The target is a EutN/CcmL family microcompartment protein from Bacillota: MKIARVVGTVVCVQKEAALQGIKLMVMQPLDAALRADGPLYIAADGTGQAGRGDTVVVVHKGDAPLAFARDGVPVDASIIGIVDESSIQQLLMASAMEG

The starting binder is a 126-residue nanobody: QVQLVESGGGLVQAGGSLRLSCAASGRTENVVFVGWFRQAQGKEREFVATIIWGGGTTYYTNSVKGRFTISRDDATNTVYLQMNSLKPEDTAIYYCAALEVSDEVRPQLAEQYNYWGQGTQVTVSS

Co-folded model of the target and the binder:
Amino acid sequence: MKIARVVGTVVCVQKEAALQGIKLMVMQPLDAALRADGPLYIAADGTGQAGRGDTVVVVHKGDAPLAFARDGVPVDASIIGIVDESSIQQLLMASAMEG
Amino acid sequence: QVQLVESGGGLVQAGGSLRLSCAASGRTENVVFVGWFRQAQGKEREFVATIIWGGGTTYYTNSVKGRFTISRDDATNTVYLQMNSLKPEDTAIYYCAALEVSDEVRPQLAEQYNYWGQGTQVTVSS
């Protein structure tokens, strides 16, 4: 699991049946100190409630491939939770022990 | 700014292949997409393909799907467009373009792109 900030949304002009009702978000990856940690990427908003400025928990397809079992989702990452900054250290400690 | 330099265009016979390169330099931390547009003589500039700057996510116009592949090389900040099975209707000036993040990005629309290269000619003969 990774932490990121939502910095924008993506709108495609083509209709995608599998993407109906799914928002695509531009993500700034963050390190453990909540500093920018790499290039921007795209994630699907699995919560349906994420917005610009939110700090979110993201699952990348390589880290949890079963979370992407639904066909026709053309993204490699999904937002699975929105977090407040007060709980982020606890979340990062739990993720690091999983390794 | 962001500077974009295209290369790799040329003359090729139908059924042939070319690889276009787009080298990006300057301040790229806010770039979210780098892509290719093309303009045939007497026509408007049209979307071809784009890739998220961080890699992975790609979009293609329907007429090039399965024939063209866009990719990125992290080490050189270069985006490639591999063009296979070329047809005479692919003849155009190909432009590289970069899109900076905003509240809402529309990566298939030329007017969304902030920086443009000079273009490279691709000519496909029958």

Numbering runs sequentially along each chain and follows no antibody scheme. The site is a largely hydrophobic patch of strands and loops, including target Val7, Val10, Leu24, Val26, Leu40 and Ile42, along with the charged Arg52 and Asp76. The binder's CDR3 runs alongside target residues 9 to 13, pairing backbone to backbone with Thr9 and Val11. CDR2 lies against target residues 40 to 42, and CDR1 adds nonpolar packing.

All structures and binding effects described here come from computation, not experiment. Each round is compared with the reference, the best design up to that point.

## Round 1: positions 54 and 108

Glycine 54 to proline with glutamine 108 to isoleucine is predicted to diminish binding. In the reference, Gly54 in CDR2 hydrogen-bonds backbone to backbone with target Leu40, and Gln108 in CDR3 bonds to the backbone of target Val13. Proline lacks an amide hydrogen and isoleucine a polar tip, but the variant yields no reliable pose, so the cause stays open.

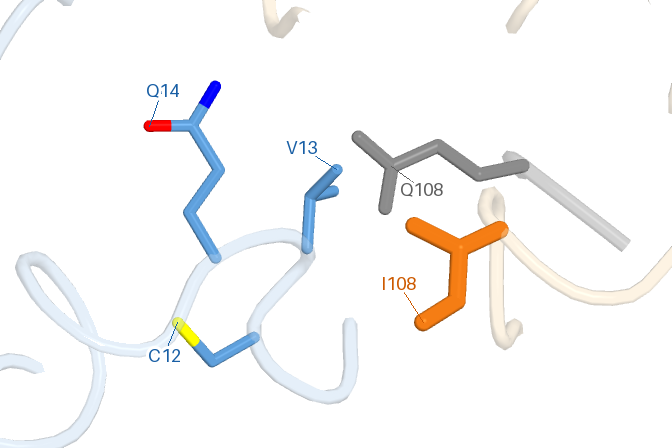
Glutamine 108 to isoleucine near target Cys12, Val13 and Gln14, with the old side chain gray, the new one orange and the target blue. The close-ups each come from a single predicted structure, whose polar contacts are dashed; the text follows the consensus of the predictions, so the two can differ.

## Round 2: positions 101 and 109

Valine 101 to isoleucine with leucine 109 to arginine, both in CDR3, is predicted to be tolerated, without gain. Isoleucine rests on target Val7, Val26 and Leu40 just as valine does, and neither residue at 109 makes a consistent contact. The reference stays.

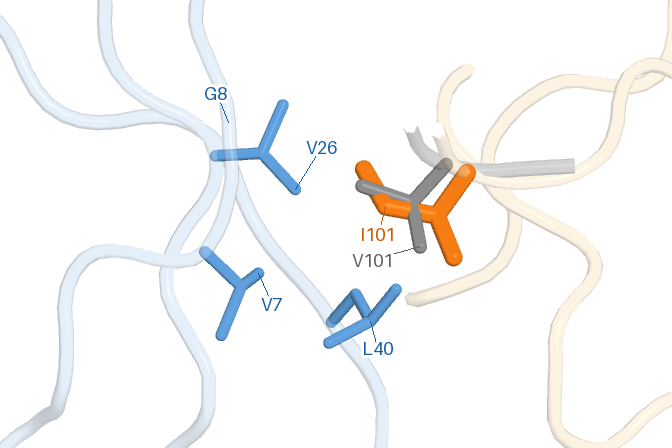
Valine 101 to isoleucine beside target Val7, Val26 and Leu40.

## Round 3: positions 32 and 103

With valine 32 to histidine and aspartate 103 to asparagine, predicted affinity falls. The pose shifts. In CDR1, His32 trades valine's packing on target Val26 and Leu40 for a bond to the Leu40 backbone and contact with Tyr41 and Ile42. In CDR3, Asn103 loses the salt bridge to target Arg52 and the bonds to Thr9. Binder Ile52 and Gly54 also lose their contacts, so the disturbance spans all three loops.

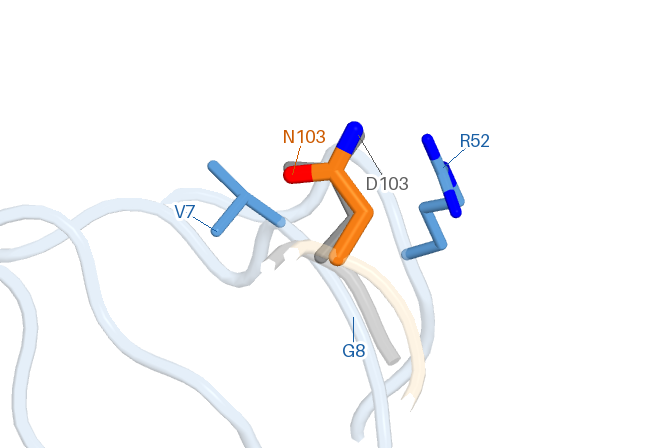
Aspartate 103 to asparagine near target Val7, Gly8 and Arg52, with the old binder laid onto the new pose.

## Round 4: positions 56 and 106

Glycine 56 to histidine with arginine 106 to threonine is predicted to boost binding. Where Gly56 only grazes target Asp76, His56 bonds to it through its backbone, and binder Thr57 gains bonds to the same aspartate. Thr106 keeps arginine's packing on target Val11, reaches Val13 and hydrogen-bonds to the Val11 backbone, as suits a short hydroxyl side chain. Either substitution could be responsible, and both enter the reference.

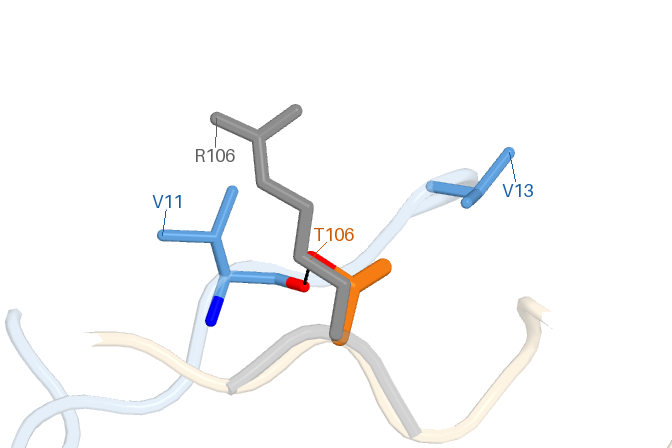
Arginine 106 to threonine beside target Val11 and Val13.

## Round 5: positions 54 and 107

Glycine 54 to leucine with proline 107 to glycine is expected to give a much weaker binder. No dependable pose emerges. Leucine may crowd the spot where Gly54 meets target Leu40, while glycine removes the ring that sits on target Val10 and may loosen CDR3.

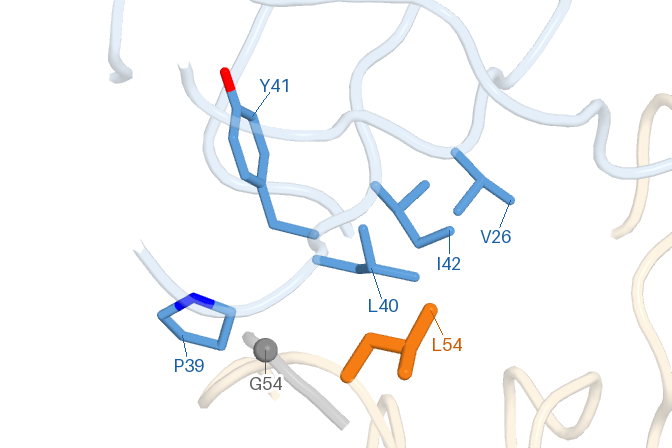
Glycine 54 to leucine near target Pro39, Leu40, Tyr41 and Ile42.

## Round 6: position 31

Valine 31 to isoleucine leaves predicted affinity essentially unchanged. Both side chains merely brush target Leu40 from CDR1, so the extra carbon apparently finds little to bury. Valine stays.

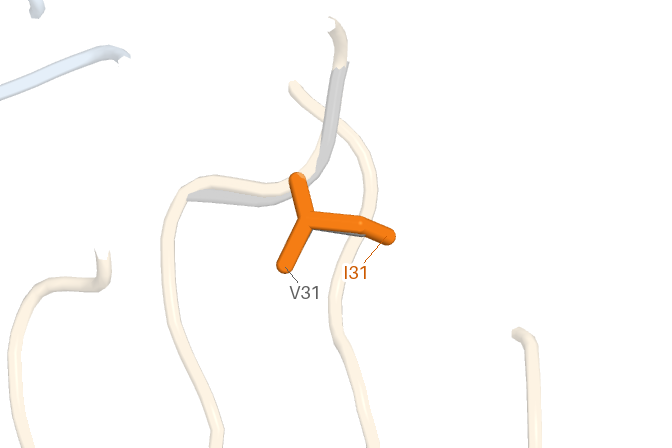
Valine 31 to isoleucine, with no target residue near enough to draw.

## Round 7: positions 102 and 103

Serine 102 to glycine with aspartate 103 to glutamate is predicted to be damaging. Position 102 hardly meets the target either way. Glu103 keeps the bonds to target Thr9 and still lies against Arg52, but the salt bridge is gone, suggesting that reach matters as well as charge. Binder Val32 also slips off target Leu40, and added flexibility at 102 could contribute.

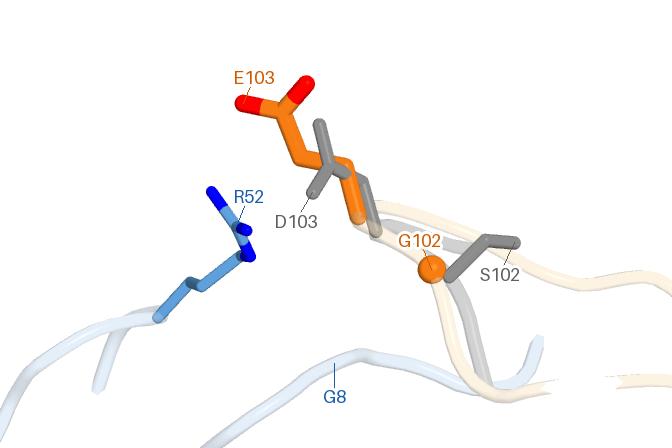
Aspartate 103 to glutamate and serine 102 to glycine near target Gly8 and Arg52.

## Round 8: positions 103 and 108

Predicted affinity falls with aspartate 103 to asparagine and glutamine 108 to leucine. Asn103 holds on to target Thr9 this time, but offers Arg52 a neutral hydrogen bond in place of the salt bridge. Leu108 still touches target Val13, while losing Cys12 and the bond to the Val13 backbone. Binder Thr106 also loses its bond to target Val11, so polar anchoring seems to suffer all along CDR3.

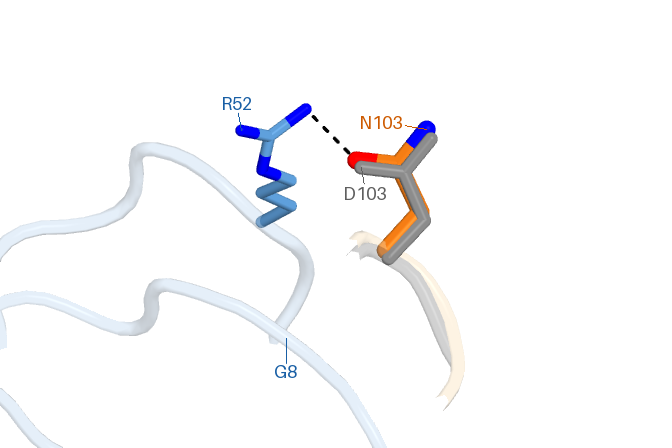
Aspartate 103 to asparagine near target Gly8 and Arg52.

## Round 9: positions 106 and 108

Threonine 106 to valine with glutamine 108 to tryptophan is expected to make a weaker binder. Valine has threonine's shape without its hydroxyl, and loses the bond to the backbone of target Val11 and the contact with Val13. Trp108 spreads over target residues 11 to 13 but forgoes glutamine's hydrogen bond. Nonpolar bulk appears a poor exchange for satisfying this stretch of backbone.

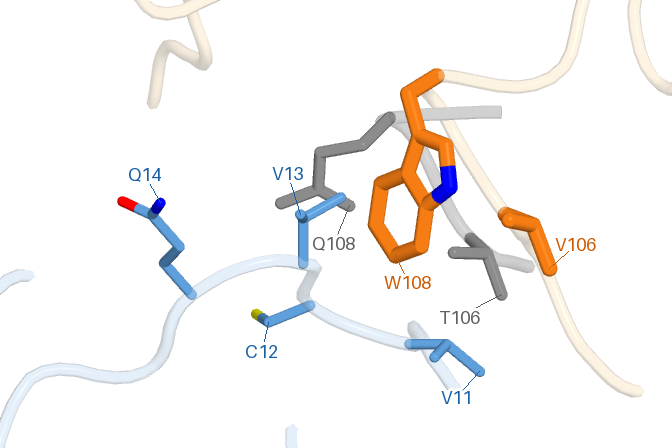
Glutamine 108 to tryptophan and threonine 106 to valine along target Val11 to Gln14.

## Round 10: positions 54 and 105

Glycine 54 to serine with valine 105 to isoleucine is predicted to diminish binding. Ile105 preserves valine's backbone pairing with target Thr9 and Val11 and its packing on Val10. Ser54 touches target Pro39 and bonds to the Leu40 backbone through its side chain instead of its main chain, while binder Thr57 loses its backbone bond to target Asp76. The visible disruption is in CDR2, though isoleucine cannot be cleared.

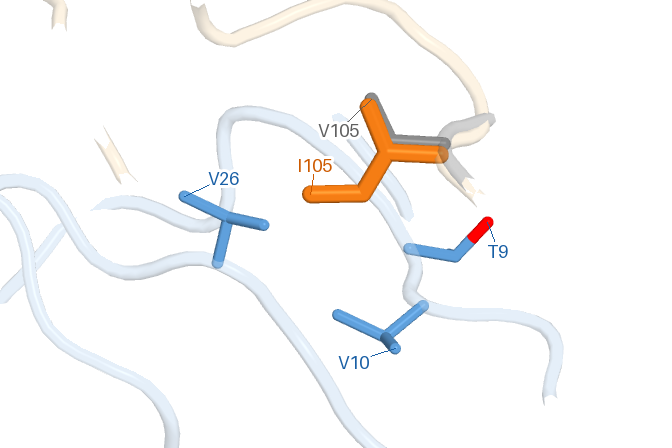
Valine 105 to isoleucine beside target Thr9, Val10 and Val26.

## Round 11: position 52

Isoleucine 52 to serine is predicted to be advantageous. This CDR2 position gives up packing on target Tyr41 and Ile42 and hydrogen-bonds to Asp76 instead, while binder Thr57 settles onto target Ile42. A smaller, polar residue plausibly lets the loop seat better. The substitution comes alone, so it earns the credit, and it joins the reference.

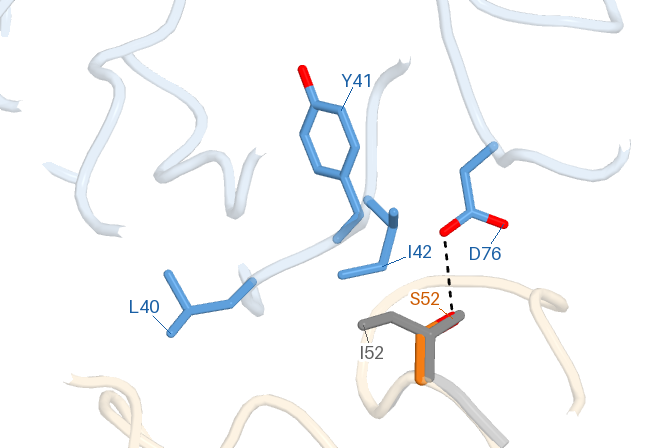
Isoleucine 52 to serine near target Tyr41, Ile42 and Asp76.

## Round 12: positions 56 and 59

With histidine 56 to aspartate and tyrosine 59 to tryptophan, both in CDR2, predicted affinity rises. The larger ring of Trp59 keeps target Cys12 and extends to Leu24, and binder Phe33 regains target Val10. Asp56, however, puts a negative charge near target Asp76, and binder residues 52, 56 and 57 lose hydrogen bonds to that residue. Better hydrophobic burial may outweigh these costs, but the pair is never separated. Both are carried forward.

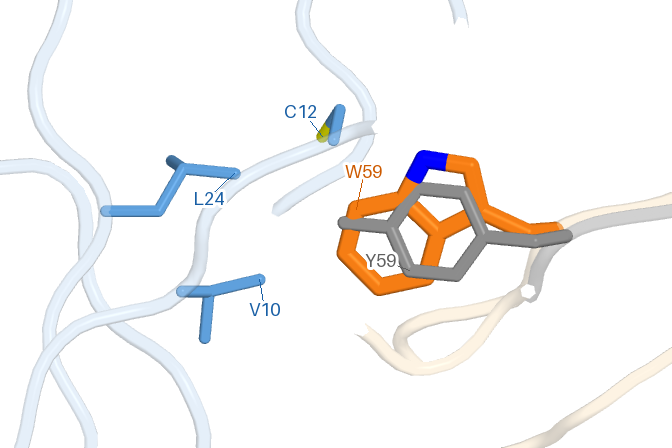
Tyrosine 59 to tryptophan beside target Val10, Cys12 and Leu24.

## Round 13: position 102

Serine 102 to threonine is predicted to be neutral. Either residue only skims target Val7, Gly8 and Thr9, which seems to leave the added methyl little to do. The reference keeps serine.

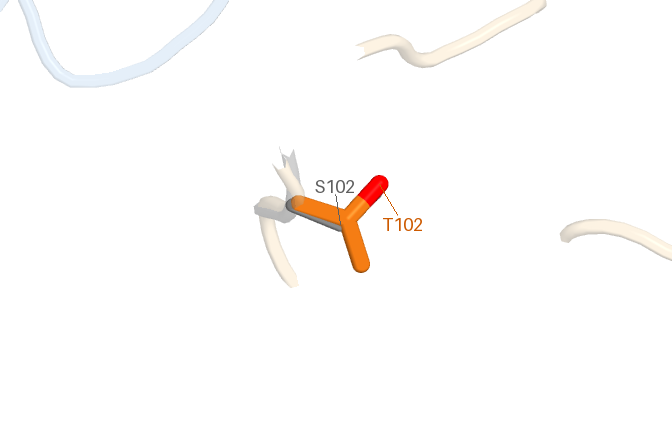
Serine 102 to threonine, with no target residue close enough to show.

## Round 14: positions 54 and 107

For glycine 54 to leucine with proline 107 to histidine, predicted affinity falls steeply. Leu54 leans on target Pro39 and Tyr41 without the backbone bond to Leu40, and His107 fails to reproduce proline's packing on target Val10. Binder Val32, Thr57 and Trp59 each lose packing too. New bonds from binder Gln108 to the backbone of target Val13 and Gln14 evidently do not compensate.

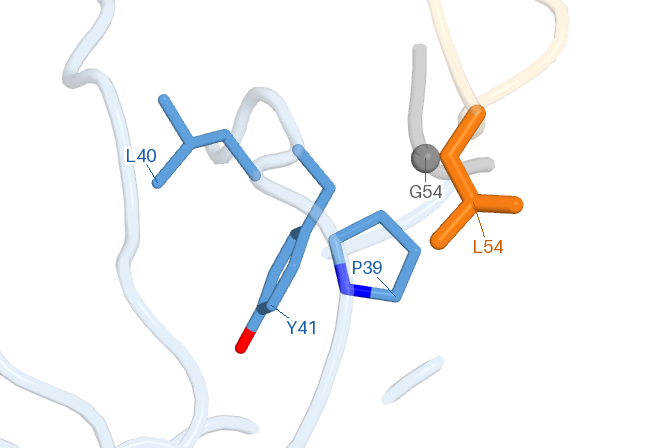
Glycine 54 to leucine against target Pro39, Leu40 and Tyr41.

## Round 15: positions 54 and 104

Glycine 54 to isoleucine with glutamate 104 to glutamine is predicted to be damaging. Gln104 in CDR3 lies on target Val11 as glutamate does. Ile54 contacts target residues 39 to 41 but loses the Leu40 hydrogen bond, and binder Thr57 leaves target Ile42 to bond with the Pro74 backbone. A displaced CDR2 looks the likelier cause.

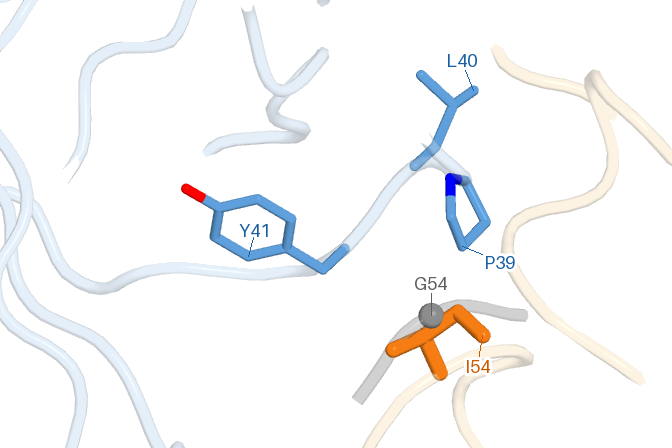
Glycine 54 to isoleucine against target Pro39, Leu40 and Tyr41.

## Round 16: positions 54 and 105

Glycine 54 to serine with valine 105 to isoleucine, now on the updated reference, is again expected to give a weaker binder. Here Ser54 retains the backbone bond to target Leu40 and adds Tyr41, while Ile105 keeps its pairing and adds target Val26. Only the packing of binder Phe33 on target Val10 is lost. The contacts explain little, but show that keeping the Leu40 bond is not enough.

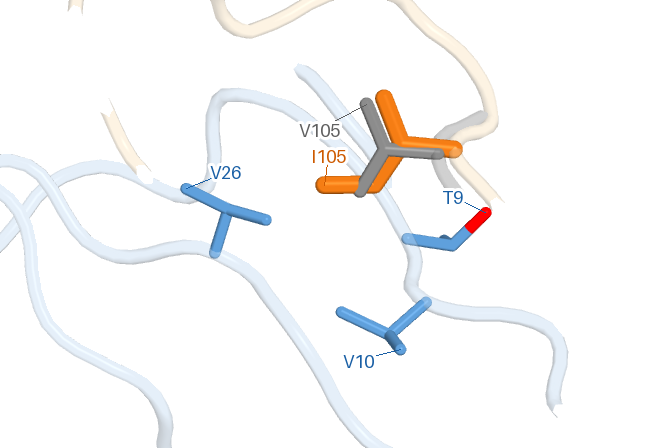
Valine 105 to isoleucine near target Thr9, Val10 and Val26.

## Round 17: positions 52 and 54

Serine 52 to alanine with glycine 54 to tyrosine is predicted to diminish binding. Alanine, like serine in this reference, scarcely reaches target Ile42. Tyr54 rests on target Pro39 with no bond to Leu40, and binder Val32 and Thr57 come away from target Leu40 and Ile42, respectively. The ring may be propping the loops off the surface.

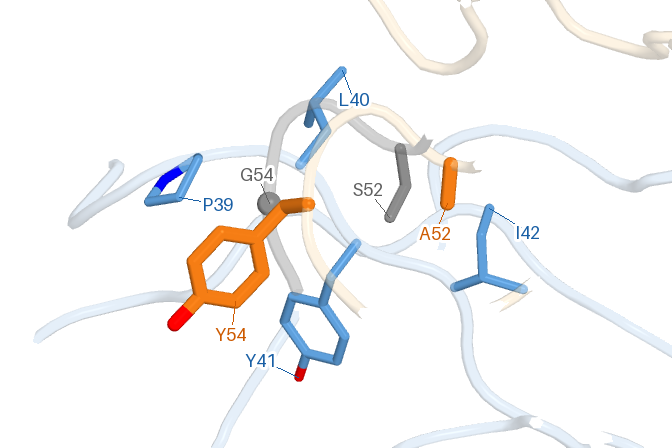
Glycine 54 to tyrosine and serine 52 to alanine near target Pro39 to Ile42.

## Round 18: position 101

Valine 101 to alanine is predicted to be tolerated, with no clear change. Alanine loses target Val7 and only grazes Val26 and Leu40. Since isoleucine also makes little difference in round 2, this packing seems to contribute less than its position suggests. Valine is retained.

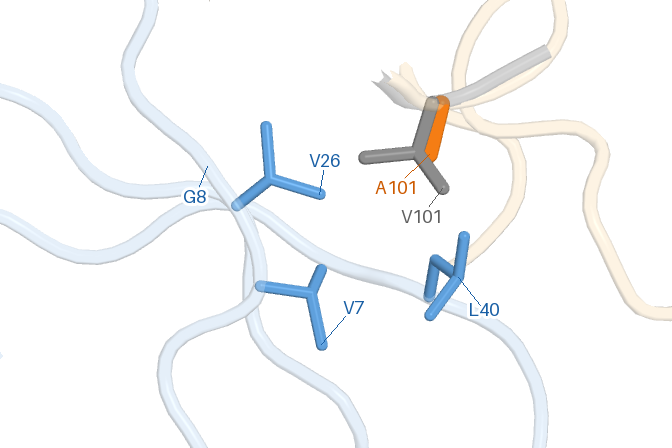
Valine 101 to alanine near target Val7, Val26 and Leu40.

## Round 19: positions 103 and 104

Predicted affinity falls with aspartate 103 to tyrosine and glutamate 104 to aspartate. Tyr103 keeps the bonds to target Thr9 and lies against Arg52, but cannot form a salt bridge. Asp104 stays on target Val11 and adds a bond to Thr9, which apparently does not make up for the lost ion pair.

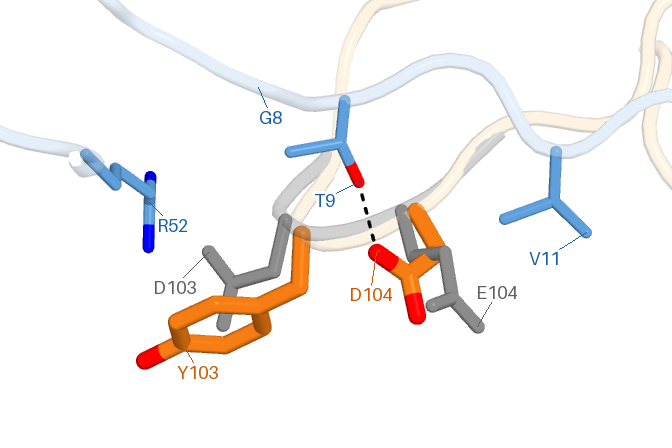
Aspartate 103 to tyrosine and glutamate 104 to aspartate near target Thr9, Val11 and Arg52.

## What this target wants

The best design is the reference from round 12, carrying Ser52, Asp56, Trp59 and Thr106. It has a confidently modelled interface and is expected to be a much stronger binder than the starting nanobody: QVQLVESGGGLVQAGGSLRLSCAASGRTENVVFVGWFRQAQGKEREFVATISWGGDTTWYTNSVKGRFTISRDDATNTVYLQMNSLKPEDTAIYYCAALEVSDEVTPQLAEQYNYWGQGTQVTVSS

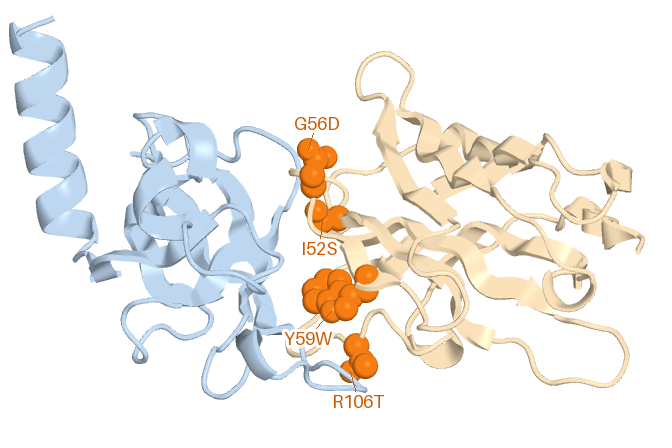
The final complex, with the target pale blue, the binder pale orange and side chains that differ from the start as orange spheres.

The predictions favor a CDR3 whose backbone, at positions 103 and 105, pairs with target Thr9 and Val11. They favor aspartate at 103, facing target Arg52: every replacement loses the salt bridge and lowers predicted affinity, although each comes with a second substitution. With the same caveat, they favor valine at 105 and proline at 107 over target Val10, and polar threonine at 106 and glutamine at 108 beside target Val11 to Val13.

In CDR2, they favor a small serine at 52, glycine at 54 against target Leu40, and probably tryptophan at 59 over target Cys12 and Leu24. Asp56 travels with that tryptophan and sits near a like charge, so its own merit is unproven. In CDR1, Val32 and Phe33 supply nonpolar packing, while binder positions 31, 101 and 102 accept modest changes with little predicted effect.

The predictions argue against removing the Arg52 salt bridge, swapping the polar groups at 106 and 108 for hydrophobic ones, and placing a side chain at 54, where every replacement tried, always in a pair, gives a weaker predicted binder.